# Shaping an antibody Fv against the transcriptional regulator MntR

The target is the transcriptional regulator MntR from an unclassified Lentisphaerota bacterium, and the sequence used may cover just one domain.

Target sequence: MATPEHLSASQEDYLEAILLISSRKRAARATDIARHLHVKGPSVTGALRSLARQELVNYAPYDLITLTEKGERLATEVCRRHEALERFFLHVLHVSDAAAAAAACRIEHAIPTEVLERLMRLAEFAGACPRLGQDWLARAESGCQKARDGRRCAQCLTEDVTALAAAAAQQATQRRTGADQGKSNSIPRHRGRQDVPTHHE

The binder is an antibody Fv of 228 residues.

Starting design: VH: EVHLLESGGNLVQPGGSLRLSCAASGFTFSDYNMSWVRQAPGKGLEWVSGVVWVHNIKDYADAVKGRFTITRDNSKNTLYLQMNSLRAEDTAIYYCAKESKLGNTFVFDSWGQGTLVTVSS VL: DIQMTQSPSSLSASVGDRVTITCQASQDISNAVAWYQQKPGKAPELRIYDASKLYTGVPSRFSGSGSGTDFTFTISSLQPEDIATYYCQQGWEVPWTFGPGTKVDIK

In silico complex, binder last:
């Protein structure tokens, strides 16, 4: 029940499909939409009439379908949710490309904006924080039978701090031996939850 | 100012492989479709491959399907083209191009200077 | 796939002449045509989009027209810096396709 502007999951799927088709060709046809969504023509016609009444698409029977400015903003927001979820599954949970895409498709219509924003902040923290390391999920999945024993948790923390200090020392040594050649990147960017430029005019 | 800089063009033998890179700046890279367009010496322009920002959908010209792979890395603002099983007819200057929809037309509004790929014995 | 043809393949004209290049699409693409200028040794540059609209910074001597399958690019008064090869491109649907080009020279 958290869909903005009273759009159903089906309506969001139609807007997303039209945006995708319209990114590869000037305008969508009803048959393009039907094939993409695996639905029958009469269902497409009914959905397009409903979206047109909401001023989200420009639709005339037998003609090309385009998004209105409002429709494009909403379609873009659906795509942003999909992309955010897919990246979380790929980069935080390390699932396969196919599983990430499928899960994103199923979750994108139901996830409240607040929850998604917090997931994205967690993903940023996990990727940037050296205390978690790159292998934190693999360590969690292997099961820490010793986690029930607090003494063992302290030992794991000590080992992590020692490993981080060793890695920092190794990096400093490599720089002194000339391992720094060829670096020319611009300022690193940290992605916030903010802005997909497709809503810009 | 939009700037696109290709690299990785080289001389290779038929059947060889090569990876092209395109460094992008001056625009929000992740918001735009990107393409590779090639031009054989003395010949016209030929679109090779593109990647759509929506769901990173990839498209290829028939001549390169199965041999070339386009990828983008939004964290590095970089577009790539992996070219395998190269043939003499792949000899060309390869341009990186930024796609835009202006009015109702898909266009390439910014181009790099190109990188030369030569496939010969 | 949408095929684009162009004519002539080359032309020579005097400074000040009106130059006309035509382009045909293999199917109706409405006004979804762009025109590019490629000077020798340089990358192509966008000049016209939507068949008739000038891209930012393009001199007013350049113009375009057409709809459907037949399109025209015109230089109203040819200048020495207009020596280039000109390409039309359909912007209707992937795969994006170009015309074979028209080489324009000064007599």
């Amino acid at each position: 029940m958290a869909t903005p502007e009273h759009l159903s999951a089906s309506q969001e799927d139609y807007l997303e499909a039209i945006l995708l088709i319209s990114s590869r060709k000037r305008a969508a046809r009803a048959t393009d939409i039907a094939r993409h969504l695996h639905v029958k023509g009469p269902s497409v016609t009914g959905a397009l009439r409903s979206l047109a009444r909401q001023e989200l698409v420009n639709y005339a029977p037998y003609d090309l379908i385009t998004l209105t400015e409002k429709g494009e903003r909403l379609a873009t927001e659906v795509c942003r949710r999909h992309e955010a979820l897919e990246r979380f599954f790929l980069h935080v949970l390390h699932v396969s490309d196919a599983a990430a895409a499928a899960a994103a498709c199923r979750i994108e219509h139901a996830i409240p904006t607040e929850v998604l924003e917090r997931l994205m902040r967690l993903a940023e923290f996990a990727g940037a924080c050296p205390r978690l390391g790159q292998d934190w999920l693999a360590r969690a999945e292997s099961g820490c039978q010793k986690a029930r024993d607090g003494r063992r948790c302290a030992q794991c923390l000590t080992e992590d701090v020692t490993a981080l200090a060793a890695a920092a020392a190794q990096q400093a040594t490599q720089r002194r031996t000339g391992a720094d050649q060829g670096k020319s990147n611009s300022i690193p960017r940290h992605r916030g939850r903010q802005d997909v430029p497709t809503h810009h005019e | 100012e939009v700037h696109l800089l290709e690299s990785g063009g080289n001389l290779v033998q038929p059947g060889g492989s090569l990876r092209l890179s395109c460094a992008a700046s001056g625009f929000t890279f992740s918001d735009y479709n990107m393409s590779w367009v090639r031009q054989a010496p003395g010949k016209g322009l030929e679109w090779v491959s593109g990647v759509v920002w929506v769901h990173n959908i990839k498209d290829y010209a028939d001549a390169v399907k199965g041999r070339f792979t386009i990828t983008r890395d939004n964290s590095k603002n970089t577009l790539y083209l992996q070219m395998n099983s190269l043939r003499a007819e792949d000899t060309a200057i390869y341009y990186c191009a930024k796609e835009s929809k202006l009015g109702n037309t898909f266009v390439f509004d910014s181009w790099g200077q190109g990188t030369l790929v030569t496939v010969s014995s | 796939d949408i095929q684009m043809t162009q004519s002539p393949s080359s032309l020579s004209a005097s400074v000040g002449d009106r130059v006309t290049i035509t382009c045909q699409a293999s199917q109706d693409i409405s006004n979804a045509v762009a025109w590019y200028q490629q000077k020798p040794g340089k990358a192509p540059e966008l000049r016209i989009y939507d068949a008739s609209k000038l891209y930012t910074g393009v001199p007013s001597r350049f113009s375009g027209s057409g709809s459907g399958t037949d399109f025209t690019f015109t230089i109203s008064s040819l200048q020495p810096e207009d020596i280039a090869t000109y390409y039309c491109q359909q912007g209707w649907e992937v795969p994006w396709t170009f015309g074979p080009g028209t080489k324009v020279d000064i007599k």

Numbering runs sequentially along each chain, and binder residues carry the label VH or VL. Every structure here is computed, and every statement about binding rests on a prediction of the interface, not on a measurement.

The starting design sits against a helix of the target and the loop that follows it. In CDR-H2, VH Trp53, Val54 and Ile57 cover the target's Leu19 and Leu20, while VH His55 reaches its Glu16 and His82. The target's Arg24 lies among VH Val52, Ile57 and Asp59 and VL Val94. CDR-H3 and the VL loops meet the target's Lys25 and Arg26, partly through backbone hydrogen bonds.

Each trial mutates the best design so far, called the parent, and is compared with it.

## 1. VH Asp59 to Gln

Changing VH Asp59 to Gln is expected to hurt. In the parent, this CDR-H2 aspartate forms a salt bridge with the target's Arg24, whereas glutamine only grazes that residue. A neutral amide can accept hydrogen bonds but offers no opposite charge, so the lost charge pairing is the likely cause. Asp59 stays.

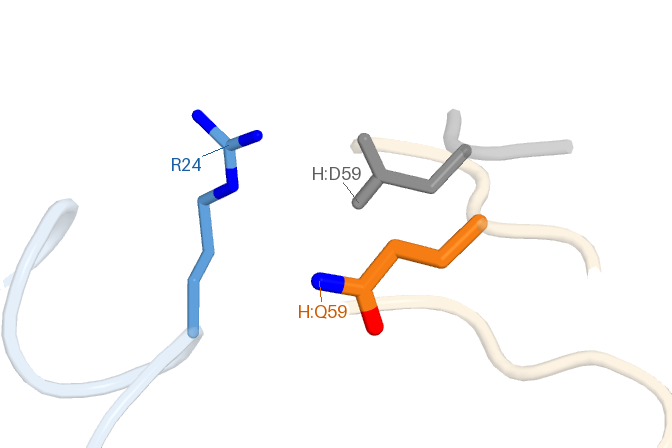
VH Asp59 to Gln beside the target's Arg24, with the old side chain in gray, the new one in orange and target residues in blue. These views use one predicted model apiece and draw its polar contacts as dashes; the text goes by what most predictions agree on, which may be fewer bonds.

## 2. VH Asn33 to Phe

With Phe in place of VH Asn33, the modelled interaction gets weaker. The CDR-H1 asparagine hydrogen-bonds to the backbone of the target's Ser23, a bond that a phenyl ring cannot make, and the ring scarcely meets that residue.

The Fv also moves. It gains contacts with the target's Cys79, His82 and Glu83, but VH Trp53 and Val54 leave the target's Leu19, and VH Lys101 loses its bond to the target's Arg26 backbone. A small polar side chain seems to suit this position better, and Asn33 is kept.

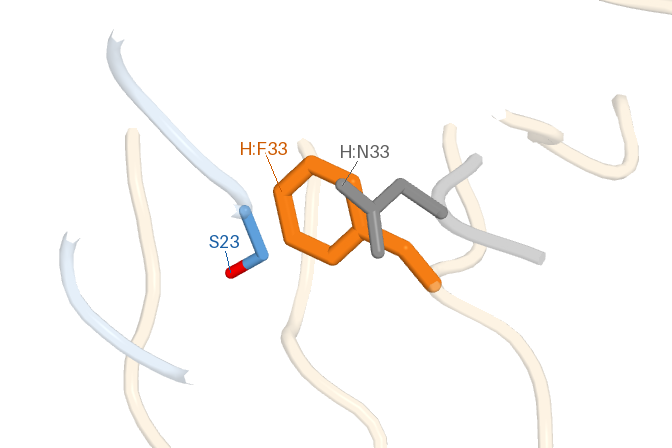
VH Asn33 to Phe, shown with the target's Ser23.

## 3. VH Asp31 to Trp and VL Val94 to Lys

Together, VH Asp31 to Trp and VL Val94 to Lys weaken the predicted interaction. Asp31, in CDR-H1, has no lasting contact, while tryptophan reaches the target's Arg80, Asp195 and Pro197. In CDR-L3, lysine preserves the backbone hydrogen bond to the target's Arg24 but loses valine's packing against it.

As the Fv repositions, VH Asn33 lets go of the target's Ser23 and VH Val52 of its Arg24. A positive charge beside an arginine may be unfavorable, but neither mutation can be blamed alone. Both are dropped.

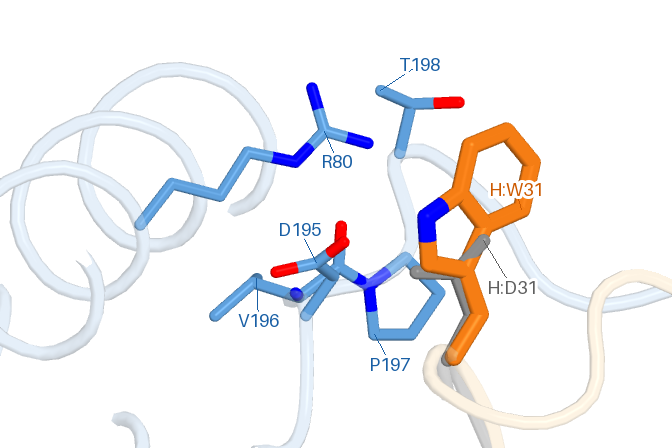
VH Asp31 to Trp, with the old binder laid onto the new pose and the target's Arg80 and Asp195 to Thr198 drawn.

## 4. VH Trp53 to Leu

The mutation VH Trp53 to Leu is expected to hurt. The broad indole ring rests against the target's Leu19 and Thr76. Leucine holds neither contact and merely brushes the target's Glu83 in an altered pose. Both side chains are hydrophobic, which suggests that this patch also needs size and reach. The parent keeps its tryptophan.

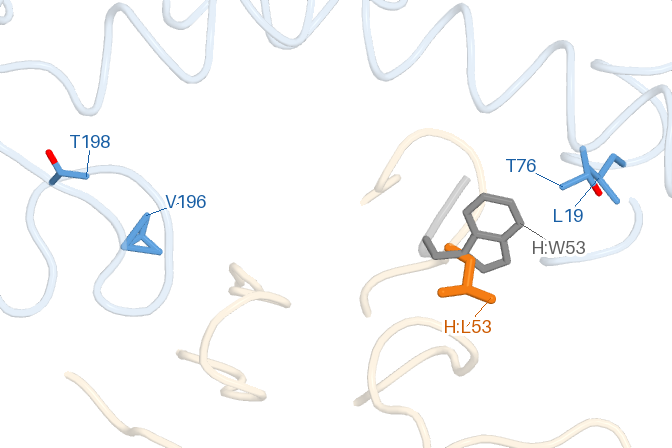
VH Trp53 to Leu, with the target's Leu19, Thr76, Val196 and Thr198.

## 5. VH Asn56 to Ser

Replacing VH Asn56 with Ser leaves the modelled interaction about the same. Although this position lies among the contact residues of CDR-H2, neither side chain engages the target consistently. Nearby VH Val54 picks up the target's Cys79, with no clear benefit. The serine is not adopted.

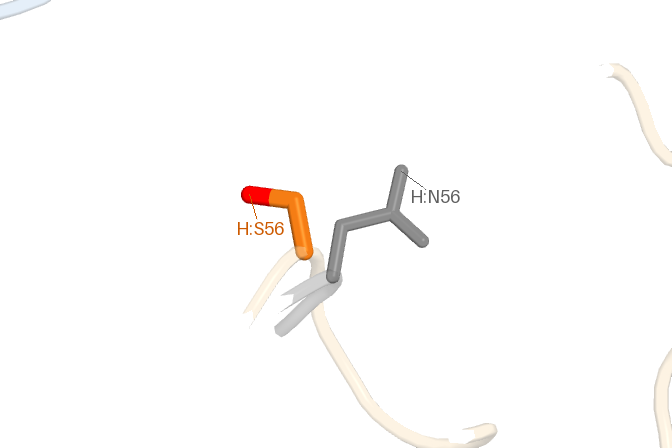
VH Asn56 to Ser, with no target residue near enough to draw.

## 6. VH Val52 to Gln and VL Ala32 to Tyr

When VH Val52 becomes Gln and VL Ala32 becomes Tyr, the modelled interaction gets far weaker. In the parent, the valine lies against the target's Arg24, and the CDR-L1 alanine just skims its Arg26.

The mutant cannot be placed on the target with confidence, so there are no new contacts to interpret. Both replacements are larger and might crowd the interface, but either or both could be responsible. Neither is carried forward.

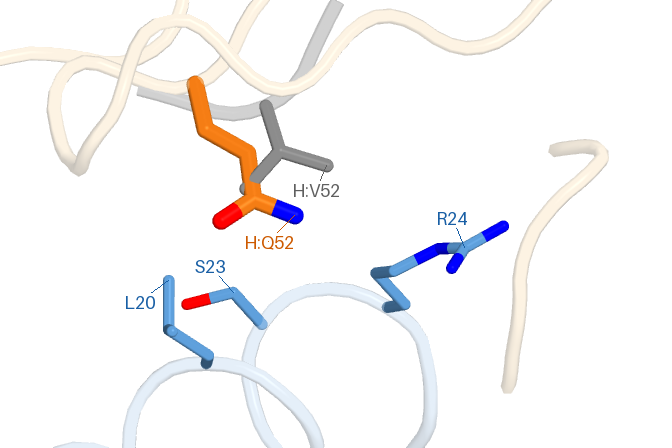
VH Val52 to Gln, with the target's Leu20, Ser23 and Arg24.

## 7. VH Phe106 to Tyr

VH Phe106 to Tyr makes little difference to predicted binding. This CDR-H3 ring lies against the target's Ser23 and Lys25. With a hydroxyl added, it meets Ser22 and Ser23 instead.

In the adjusted pose, VH Val54 gains the target's Cys79 and VL Trp96 gains its Arg24, while VH Asn33 and Lys101 lose their hydrogen bonds to the target's backbone. The gains and losses may roughly cancel. Phe106 remains.

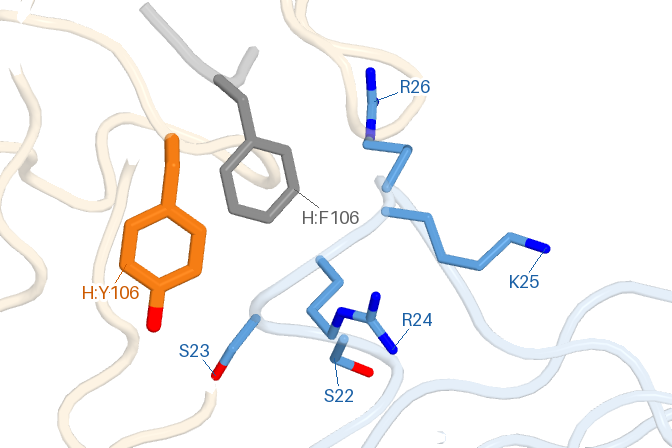
VH Phe106 to Tyr, alongside target residues Ser22 to Arg26.

## 8. VH His55 to Arg

Changing VH His55 to Arg is expected to help. Histidine hydrogen-bonds to the target's Glu16 and lies against both that residue and His82. Arginine forms a salt bridge with Glu16, a hydrogen bond to His82 and a backbone hydrogen bond with Glu83. It also extends the packing to the target's Leu20, Cys79 and Glu83.

Arginine is long and reliably positive, whereas histidine is shorter and mostly neutral. That plausibly suits a site where glutamates from separate helical segments come together. The Fv resettles and VH Val54 loses the target's Leu19, but the balance is favorable. This design becomes the parent.

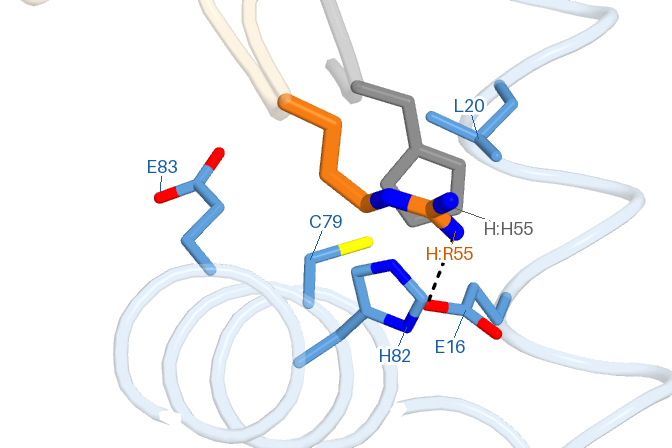
VH His55 to Arg among the target's Glu16, Leu20, Cys79, His82 and Glu83.

## 9. VH Glu99 to Met

With Met replacing VH Glu99, the modelled interaction holds roughly steady. Neither residue, at the base of CDR-H3, keeps up a contact with the target, which may explain why removing a charge matters so little. The pose changes and VL Trp96 meets the target's Arg24, without a clear gain. The parent, with Arg55, is unchanged.

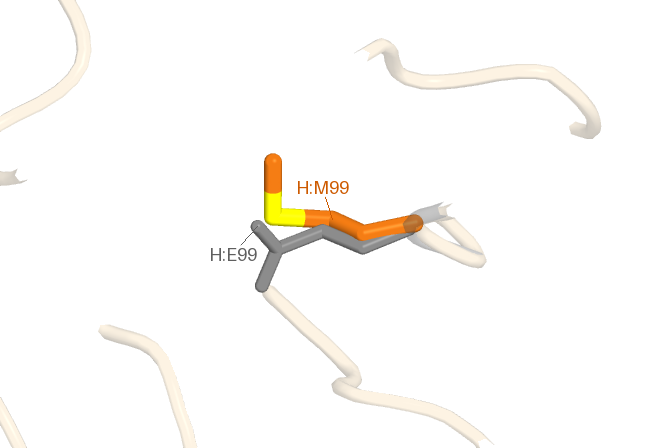
VH Glu99 to Met, with the old binder laid onto the new pose and no target residue close enough to show.

## 10. VH Val52 to Phe

Putting Phe at VH Val52 makes the modelled interaction weaker. Valine contacts the target's Arg24, and phenylalanine adds its Ser23. However, the Fv is displaced, and VH Ile57 loses its own contact with Arg24. The ring may be too bulky for this spot, gaining a contact at a neighbor's expense. The mutation is discarded.

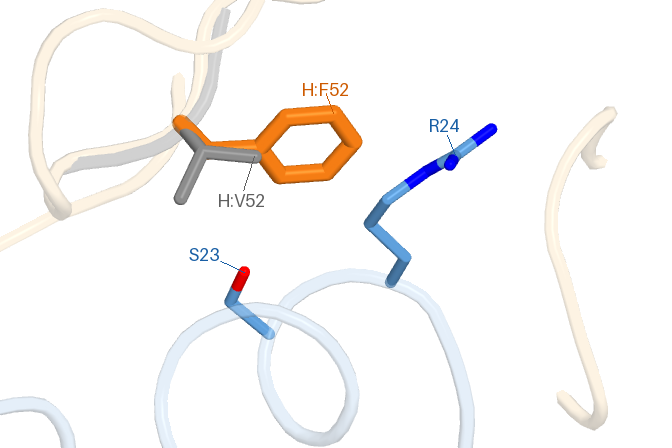
VH Val52 to Phe near the target's Ser23 and Arg24, with the old binder laid onto the new pose.

## 11. VH Thr28 to Arg

VH Thr28 to Arg is expected neither to help nor to hurt appreciably. The Fv moves, but this CDR-H1 position has no stable contact with either side chain. An added positive charge apparently offers little without a steady partner. Thr28 is retained.

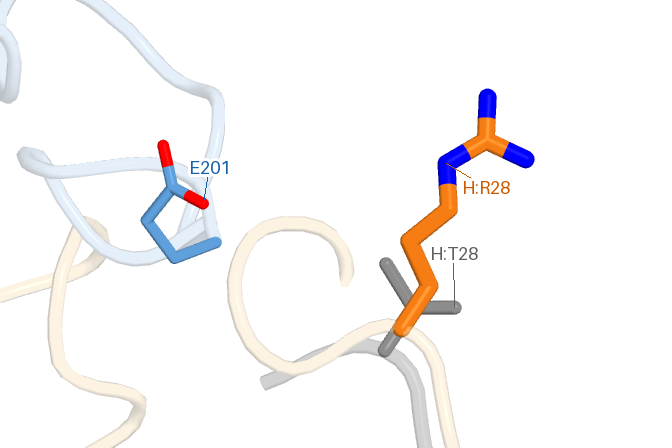
VH Thr28 to Arg, shown with the target's Glu201.

## 12. VH Arg55 to Lys

Exchanging VH Arg55 for Lys is expected to hurt. Lysine keeps the salt bridge with the target's Glu16, the backbone hydrogen bond with Glu83 and the packing against Leu20 and His82. It loses the hydrogen bond to His82 and the packing against Cys79 and Glu83.

VH Asp31 gains a salt bridge with the target's Arg80 in the new pose, but this does not compensate. Charge alone therefore seems insufficient. Arginine's flat guanidinium group probably supplies surface and bonding geometry that neither lysine nor histidine matches. Arg55 stays.

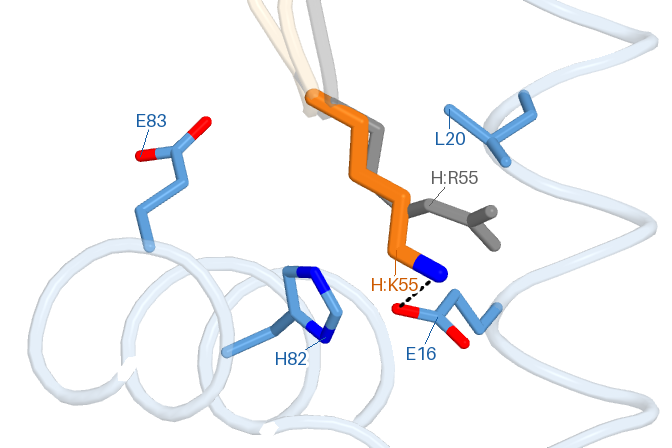
VH Arg55 to Lys with the target's Glu16, Leu20, His82 and Glu83, the old binder laid onto the new pose.

## 13. VH Val52 to Thr and VH Asn104 to Gln

When VH Val52 becomes Thr and VH Asn104 becomes Gln, the modelled interaction gets stronger. Threonine keeps valine's contact with the target's Arg24 and adds Ser23 as the pose adjusts. In CDR-H3, the longer glutamine lies against the target's Arg26, as asparagine does.

Phenylalanine at position 52 also reaches Ser23, so that contact alone does not explain the gain. Threonine's compact, valine-like shape may let it do so without disturbing VH Ile57. Neither mutation is tested alone, so the credit belongs to the pair. Both enter the new parent.

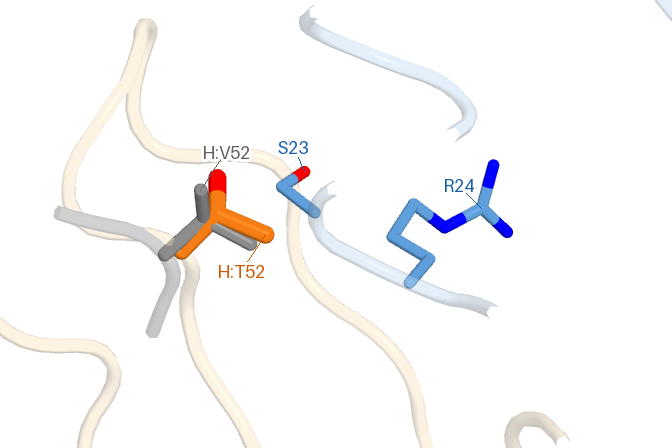
VH Val52 to Thr beside the target's Ser23 and Arg24.

## 14. VH Gln104 to Met and VL Ser30 to Phe

The combination of VH Gln104 to Met and VL Ser30 to Phe weakens the predicted interaction. Methionine still lies against the target's Arg26. The CDR-L1 serine, which hydrogen-bonds to Arg26 in the starting design, is only marginally in contact in this parent, and phenylalanine meets the target's Tyr62 instead.

The Fv moves, and VL Asn31 loses its hydrogen bond to Arg26. That loss may outweigh the new aromatic contact, though it cannot be assigned to either mutation. Both are set aside.

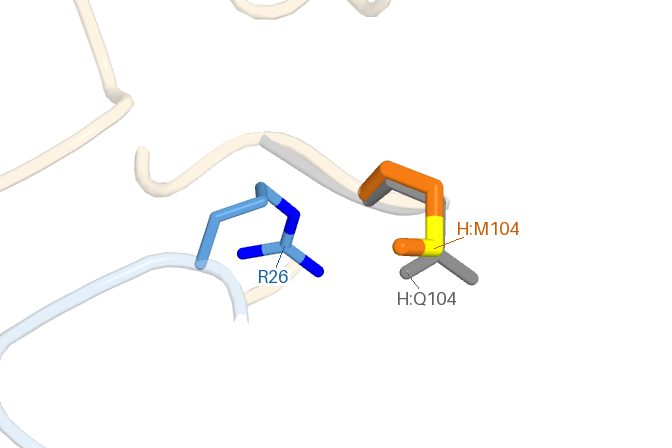
VH Gln104 to Met beside the target's Arg26, with the old binder laid onto the new pose.

## The resulting design

The best design overall comes from trial 13 and carries VH Val52 to Thr, His55 to Arg and Asn104 to Gln. Its predicted interaction is far stronger than that of the starting design, although confidence in the modelled interface is only moderate.

Final design: VH: EVHLLESGGNLVQPGGSLRLSCAASGFTFSDYNMSWVRQAPGKGLEWVSGVTWVRNIKDYADAVKGRFTITRDNSKNTLYLQMNSLRAEDTAIYYCAKESKLGQTFVFDSWGQGTLVTVSS VL: DIQMTQSPSSLSASVGDRVTITCQASQDISNAVAWYQQKPGKAPELRIYDASKLYTGVPSRFSGSGSGTDFTFTISSLQPEDIATYYCQQGWEVPWTFGPGTKVDIK

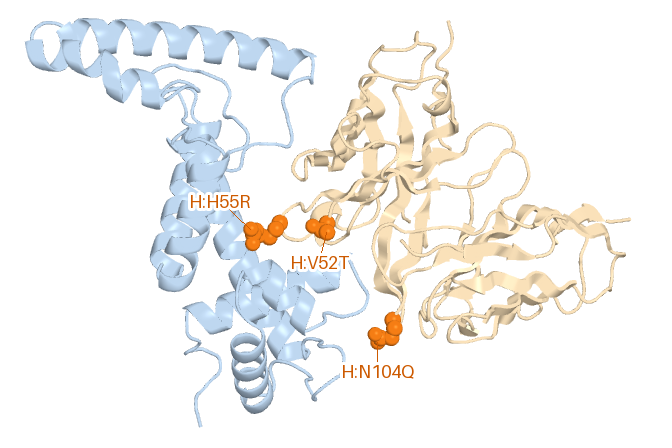
The whole final complex, with the target in pale blue, the binder in pale orange and side chains that differ from the start as orange spheres.

## What this target wants from a binder

On the helical surface, the predictions favor arginine at VH 55, facing the target's Glu16, His82 and Glu83. They also favor a large aromatic side chain at VH 53, over the target's Leu19 and Thr76. Hydrophobic VH Val54 and Ile57 complete this patch in the model.

Around the target's Ser23 and Arg24, they favor a negative charge at VH 59, a small hydrogen-bonding side chain at VH 33 and a compact one at VH 52, where threonine is supported only together with VH Gln104. Either Phe or Tyr serves at VH 106. The best model also holds the target's Arg24 to Arg26 loop through hydrogen bonds from VH Lys101 and VL Asn31, Trp92 and Val94, with a salt bridge from VL Glu93 to the target's Lys25.

The predictions argue against phenylalanine at VH 33 or 52, shrinking VH 53 to leucine, neutralizing VH 59 and treating lysine as equivalent to arginine at VH 55. The mutations tried at VH 28, 56 and 99, which lack stable target contacts, bring no clear predicted gain.